# Designing a minibinder against a Bacillaceae site-specific integrase

Our target was a site-specific integrase from Bacillaceae, possibly just one domain of it.

Target sequence: MLLSEALENYQSDKMLEGYSLQTLKAYTVQYNLLVKHFPQEVKLEEIEHRDLKAYLVKDSERLKPASLGYRIHFVKSLFKWANDEGFIKNNPARKPKEPKTSIRI

Starting binder: SEAETQKLVSQIYILMIQIENEKDPKEIRRLIRQLKAVADRLLRVAPEYKKGITMSEDKKGNFDFSFLNLN

Modelled complex:
Amino acid sequence: MLLSEALENYQSDKMLEGYSLQTLKAYTVQYNLLVKHFPQEVKLEEIEHRDLKAYLVKDSERLKPASLGYRIHFVKSLFKWANDEGFIKNNPARKPKEPKTSIRI
Amino acid sequence: SEAETQKLVSQIYILMIQIENEKDPKEIRRLIRQLKAVADRLLRVAPEYKKGITMSEDKKGNFDFSFLNLN
């Protein structure tokens, strides 16, 4: 399964689960970031832990805390979904823990 | 349920992003009210998140919110 196909299926599943338009727009942002970083024809099973770490580290210093936290959360959610659905045998996003995310106004 | 929990977790992150990027004080206050409501709902559905959510507001209106996803 291509990464692009997995992302489209994931978004469709979340739309059917009644996720809000606001949430689905946030998915589109994360979708575009992933397809921009990875080769267009990359298969989901070809993505390893080190590839995901490189993706997340790339912008980590310039991202605001909630933006980085959500990016990590989305990657983990996508690959957990793909593993639960049986599209991949191993979850390459299992190890990274989501960080504690804080905002102060 | 686990599905409802994950939906609420996503909403918390998205609201935190919106607050981080909003400049209008009226809109920030509206978003904070929404964030509090979603956090309260998450704590009702998944009480274990009590240890992962910290929020406080002082008399000057300064607001702090911390979130740790348990999954």

Every structure and binding effect you will meet here was predicted by computation, and none was measured.

## The strand and its neighbours

Let's begin with D64->E, where the predicted verdict was an equivalent binder. D64, on the binder's second strand, packed against the target's R104 and formed a salt bridge with it. The longer glutamate kept the negative charge and the bridge, though it lost the packing. The parent sequence, our best so far, stayed as it was.

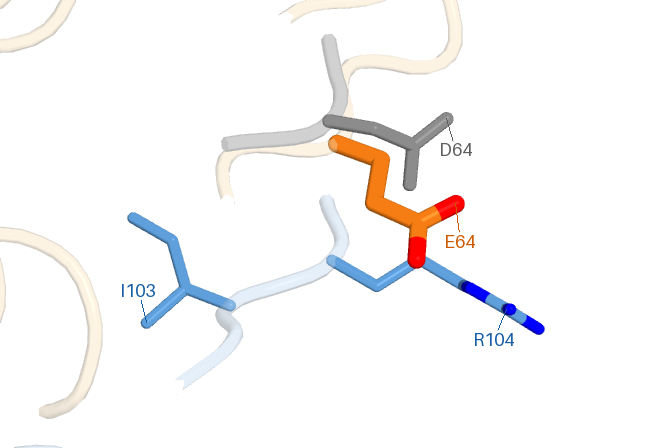
D64->E beside target I103 and R104, with the old side chain in gray, the new one in orange and the target's residues in blue. Only one of the repeated predictions is pictured each time, with dashes for its possible hydrogen bonds; the text counts only contacts that most of the models share.

The predicted effect of L35->F on binding was neutral. L35, in the binder's second helix, only grazed the target's I103, and the phenylalanine found no steady contact at all. Some contacts came and went elsewhere, with no net benefit, so we kept leucine.

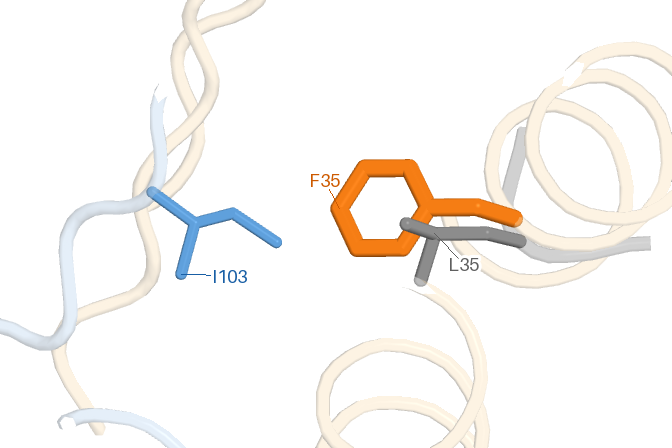
L35->F, shown with target I103.

Back on the strand, F63->I was predicted to make no difference to binding. The binder's F63 held the target's I105 through a backbone-to-backbone hydrogen bond, the kind that pairs strands in a sheet. Isoleucine preserved that bond and added packing on I105, while the binder's D58 gained a salt bridge to target R104. That looked promising, but it did not displace the parent sequence.

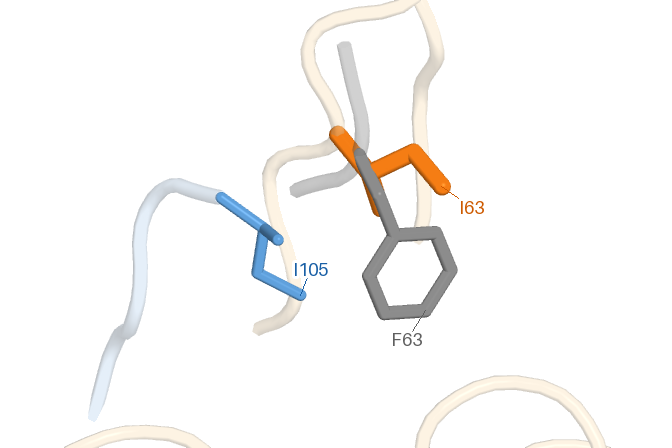
F63->I, shown with target I105.

Per the model, F63->Y probably left recognition of the target intact. Tyrosine made the same backbone bond to target I105, and its added hydroxyl found no partner across the interface. We stayed with phenylalanine.

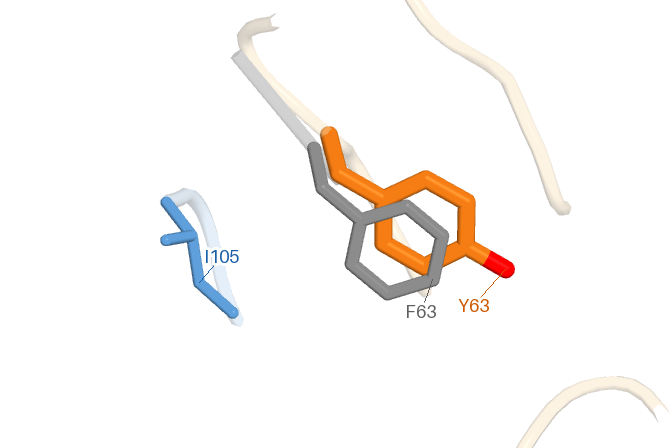
F63->Y next to target I105.

The design containing N69->E was predicted to bind with unchanged tightness. In the binder's loop after the strand, N69 hydrogen-bonded to the target's H73 and E98 and packed on E98. Glutamate kept the bond to H73 and packed on both, but traded the bond to E98 for a close approach of like charges. Elsewhere, the binder's Y13 lost its bond to E98, N71 gained one, and E2 reached target K80. Perhaps gains and losses cancelled; the mutation was not kept.

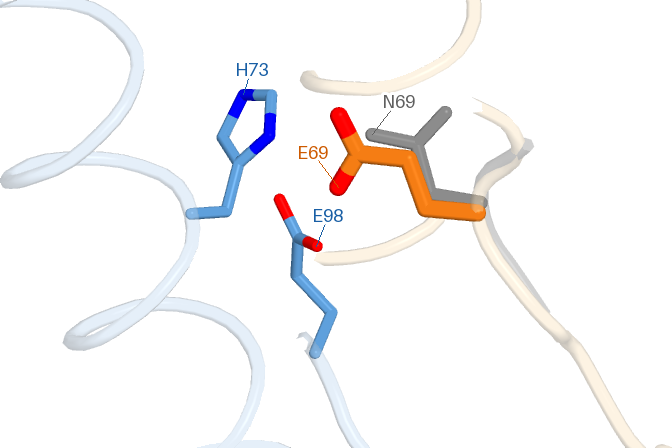
N69->E with target H73 and E98.

## The first helix and the strand pairing

For Y13->T, the predicted verdict was a severely impaired binder. Y13, on the binder's first helix, laid its ring against the target's G69, Y70 and H73 and hydrogen-bonded to E98. With threonine, the model could not place the binder with any confidence, so there were no new contacts to inspect. Presumably this short side chain could neither cover that surface nor reach E98. Tyrosine stayed.

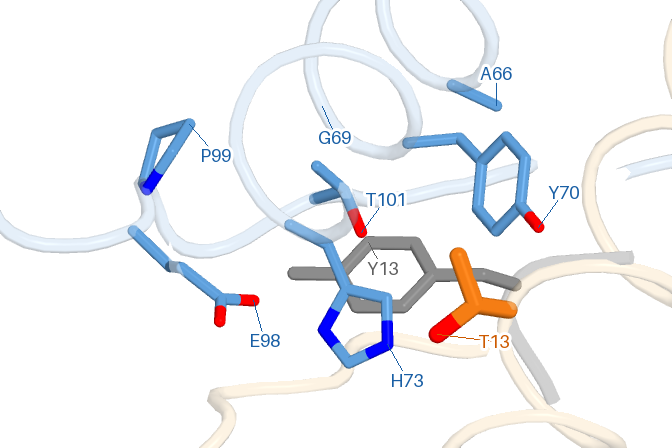
Y13->T with target residues including G69, Y70, H73 and E98.

The computed effect of L68->N was neutral. The binder's L68, just past the strand, packed against target K100, and asparagine did the same. Exchanging a hydrophobic side chain for a polar one of similar size apparently cost nothing here, and the parent sequence stood.

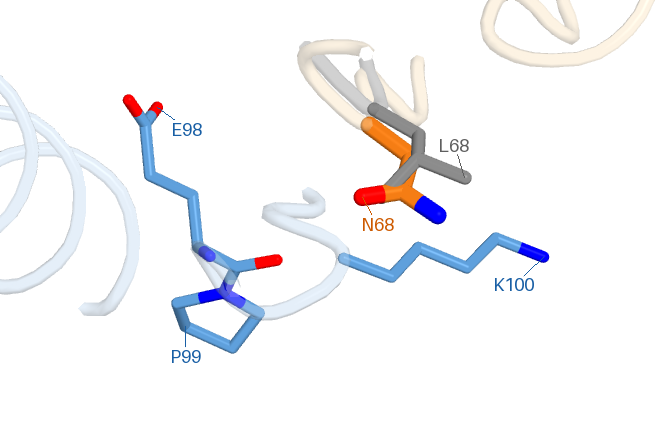
L68->N alongside target E98, P99 and K100.

F65->T was predicted to impair binding, and by a wide margin. The binder's F65 met the target's I103 through both a backbone hydrogen bond and side-chain packing. Threonine kept the bond and lost the packing. Among other shifts, the binder's E20 also came off I103, while V9 and Y13 gained packing on target H73 and E98, respectively. Threonine generally suits strands, so the likely problem was the loss of a large hydrophobic group against I103. We rejected it.

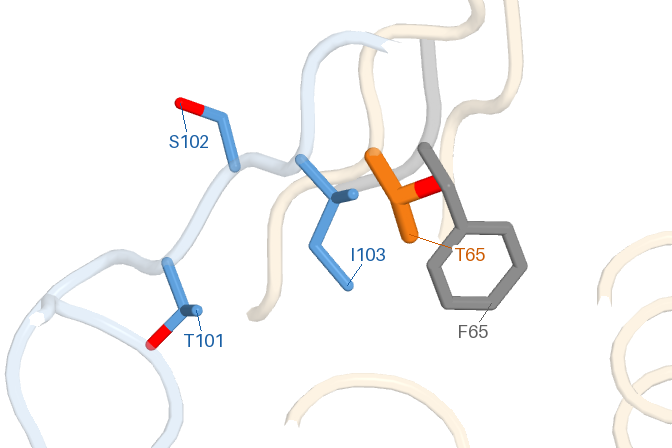
F65->T facing target T101, S102 and I103.

Per the model, F67->V probably preserved recognition of the target. Notice that this also removed a ring from the binder's strand. But F67 engaged target T101 through its backbone, and valine kept that hydrogen bond, so there seemed to be little side-chain contact to lose. With nothing gained overall, F67 remained.

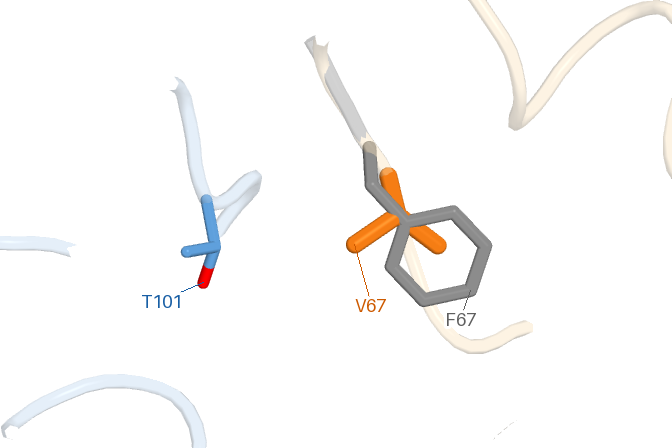
F67->V next to target T101.

The design containing D64->S was expected to bind about as tightly as the parent sequence. Serine gave up both the salt bridge and the packing with target R104, and merely brushed it and I103. Together with the glutamate result, this suggested that the bridge contributed little, perhaps because water competes well for such charges. We retained aspartate.

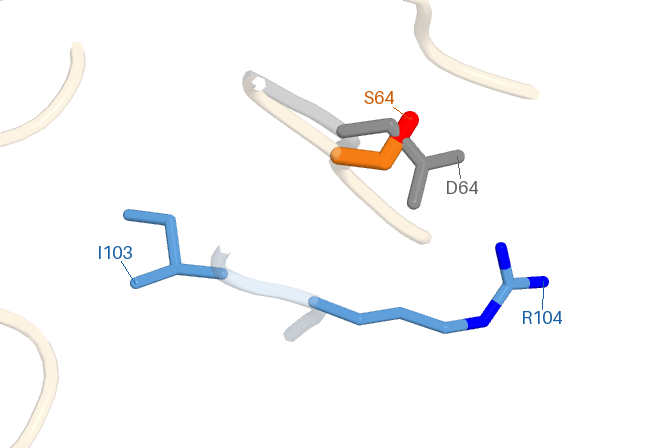
D64->S beside target I103 and R104.

For F63->W, the computed verdict was an equivalent binder, and we did not adopt it. Tryptophan kept the backbone bond to target I105 and added packing there. With isoleucine, tyrosine and tryptophan all tolerated, the backbone seemed to matter more at binder position 63 than the choice of hydrophobic side chain.

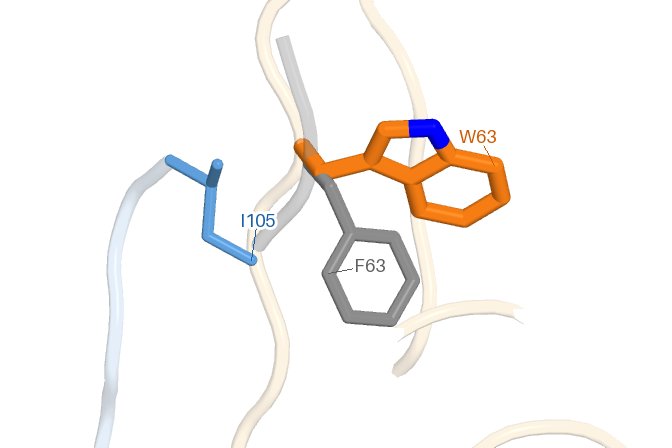
F63->W, shown with target I105.

## The loop after the strand

The predicted effect of L68->Y on binding was positive. Where the binder's leucine had packed only on target K100, tyrosine covered P99 as well. Aromatic rings pack well against proline, and that extra reach could explain why tyrosine helped when asparagine had not.

Elsewhere, the binder's V9 and Y13 gained packing on target H73 and E98, though we had seen that with F65->T too. A few contacts went, including the hydrogen bond from binder K7 to the backbone of target E17. This design became the parent sequence.

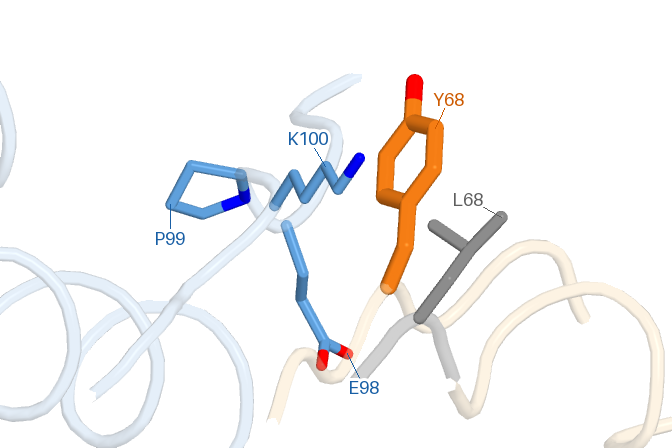
L68->Y alongside target E98, P99 and K100.

## Along the first helix

Q6->D, made on that new parent sequence, was predicted to improve binding. Early in the binder's first helix, Q6 had made only glancing contact with the target's H73 and S77. Aspartate formed a salt bridge with target K14 and hydrogen bonds with Y19, H73 and S77. The binder's K7 also regained its bond to target E17, and binder S66 gained one to the backbone of target T101.

Why should this charge count, when the one at position 64 apparently did not? Plausibly because this short carboxylate sat among several hydrogen-bond donors as well as a positive charge. We carried D6 forward with Y68 as the parent sequence.

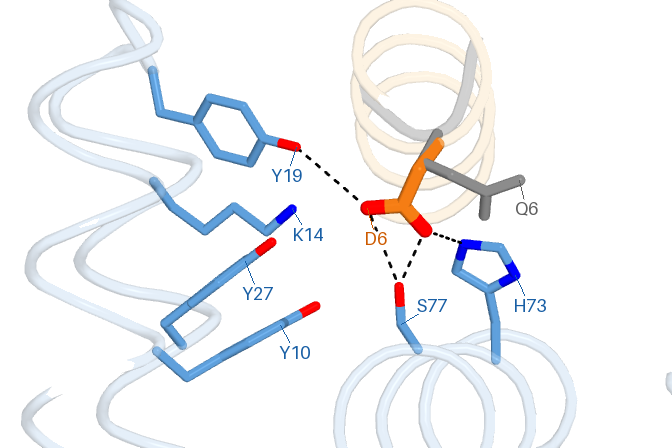
Q6->D among target residues including K14, Y19, H73 and S77.

Per the model, A3->S probably left recognition as it was. The binder's A3 lay at the fringe of the target's E17 and Y19. Serine's hydroxyl made a hydrogen bond to E17, but the binder's K7 lost its bond to that residue's backbone. It may have been an even exchange, and we kept alanine.

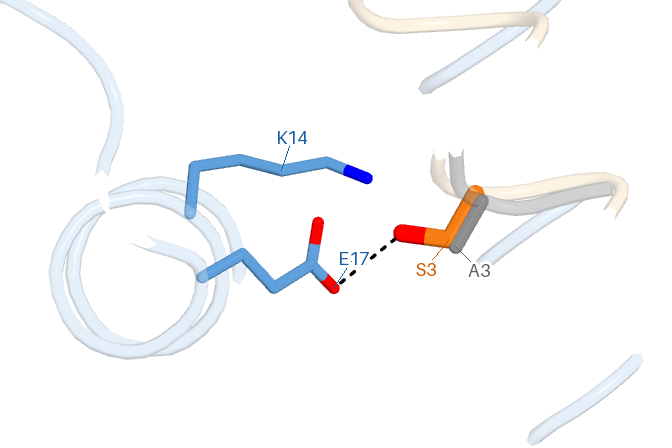
A3->S near target K14 and E17.

The design containing Q18->E was predicted to bind no more or less tightly. By now the binder's Q18 made only slight contact with target Q22. Glutamate hydrogen-bonded to Q22 and packed on it, and the binder's I14 packed there too, while K7 again lost its bond to target E17. The extra contacts brought no clear advantage, so the parent sequence held.

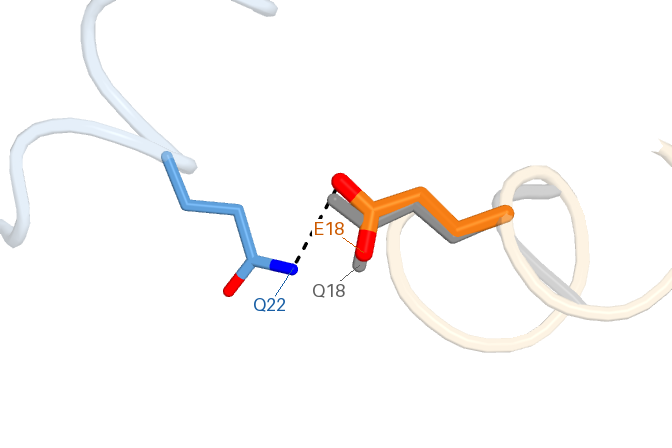
Q18->E next to target Q22.

For Y13->R, the predicted verdict was a greatly impaired binder. In the parent sequence, Y13 packed on the target's A66, G69, Y70, H73 and E98, and hydrogen-bonded to E98. Arginine made a salt bridge to E98 but kept only the packing on Y70 and H73. Further off, the binder's E20 left target I103 for K64, P65 and A66, binder E2 lost its bridge to target K80, and binder V9 came off H73.

Taken with threonine, this suggested that the site wanted a broad aromatic ring, and that length and a complementary charge were no substitute. We kept Y13.

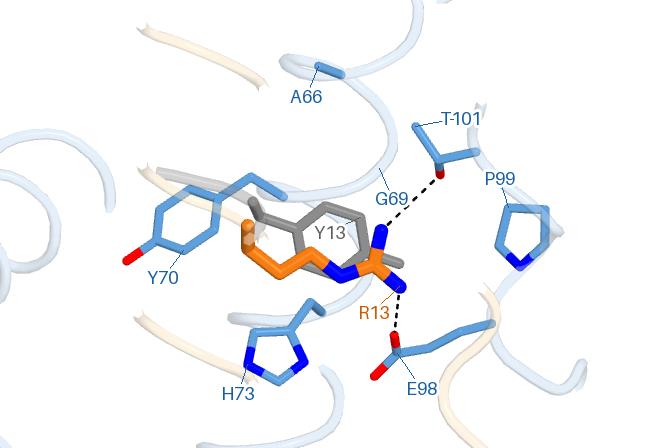
Y13->R with target residues including A66, G69, Y70, H73 and E98.

## The edge of the strand

The modelled effect of N62->I was neutral. The binder's N62 scarcely reached target I105, whereas isoleucine packed on R104. The bond from binder K7 to target E17 disappeared, and with no overall gain we left the mutation out.

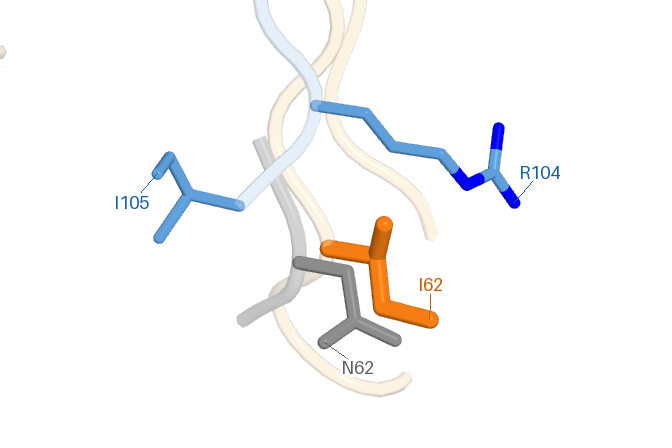
N62->I beside target R104 and I105.

## The interface as a whole

The best design was therefore Q6->D + L68->Y. It was predicted to bind far better than the starting binder, with a confidently modelled interface.

Final binder: SEAETDKLVSQIYILMIQIENEKDPKEIRRLIRQLKAVADRLLRVAPEYKKGITMSEDKKGNFDFSFYNLN

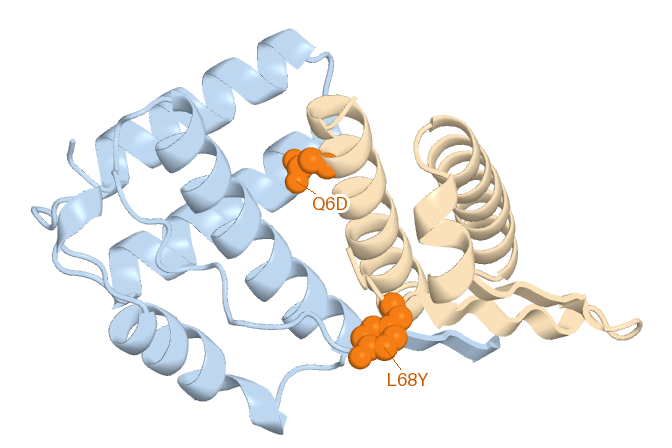
The whole final complex, with the target in pale blue, the binder in pale orange and the side chains that differ from the start as orange spheres.

So what did this target want? On the binder's first helix, the predictions favored tyrosine at 13, spread over target G69, Y70 and H73 and bonded to E98, and aspartate at 6, facing target K14, Y19, H73 and S77. The binder's I14 and I17 packed around target Y70, and its M16, I19, I28 and I32 lay against the target's strand, although none of these was varied.

On the binder's own strand, the predictions favored backbone pairing of positions 63, 65 and 67 with target I105, I103 and T101, with a large hydrophobic side chain at 65, as phenylalanine provided. Just beyond, they favored a ring at 68 that could reach target P99 as well as K100. Binder positions 3, 18, 35, 62, 63, 64, 67 and 69 tolerated the substitutions we tried, and extra contacts there brought no predicted gain. What the predictions warned against was giving up the ring at 13, even for a salt bridge, or putting a small polar residue at 65.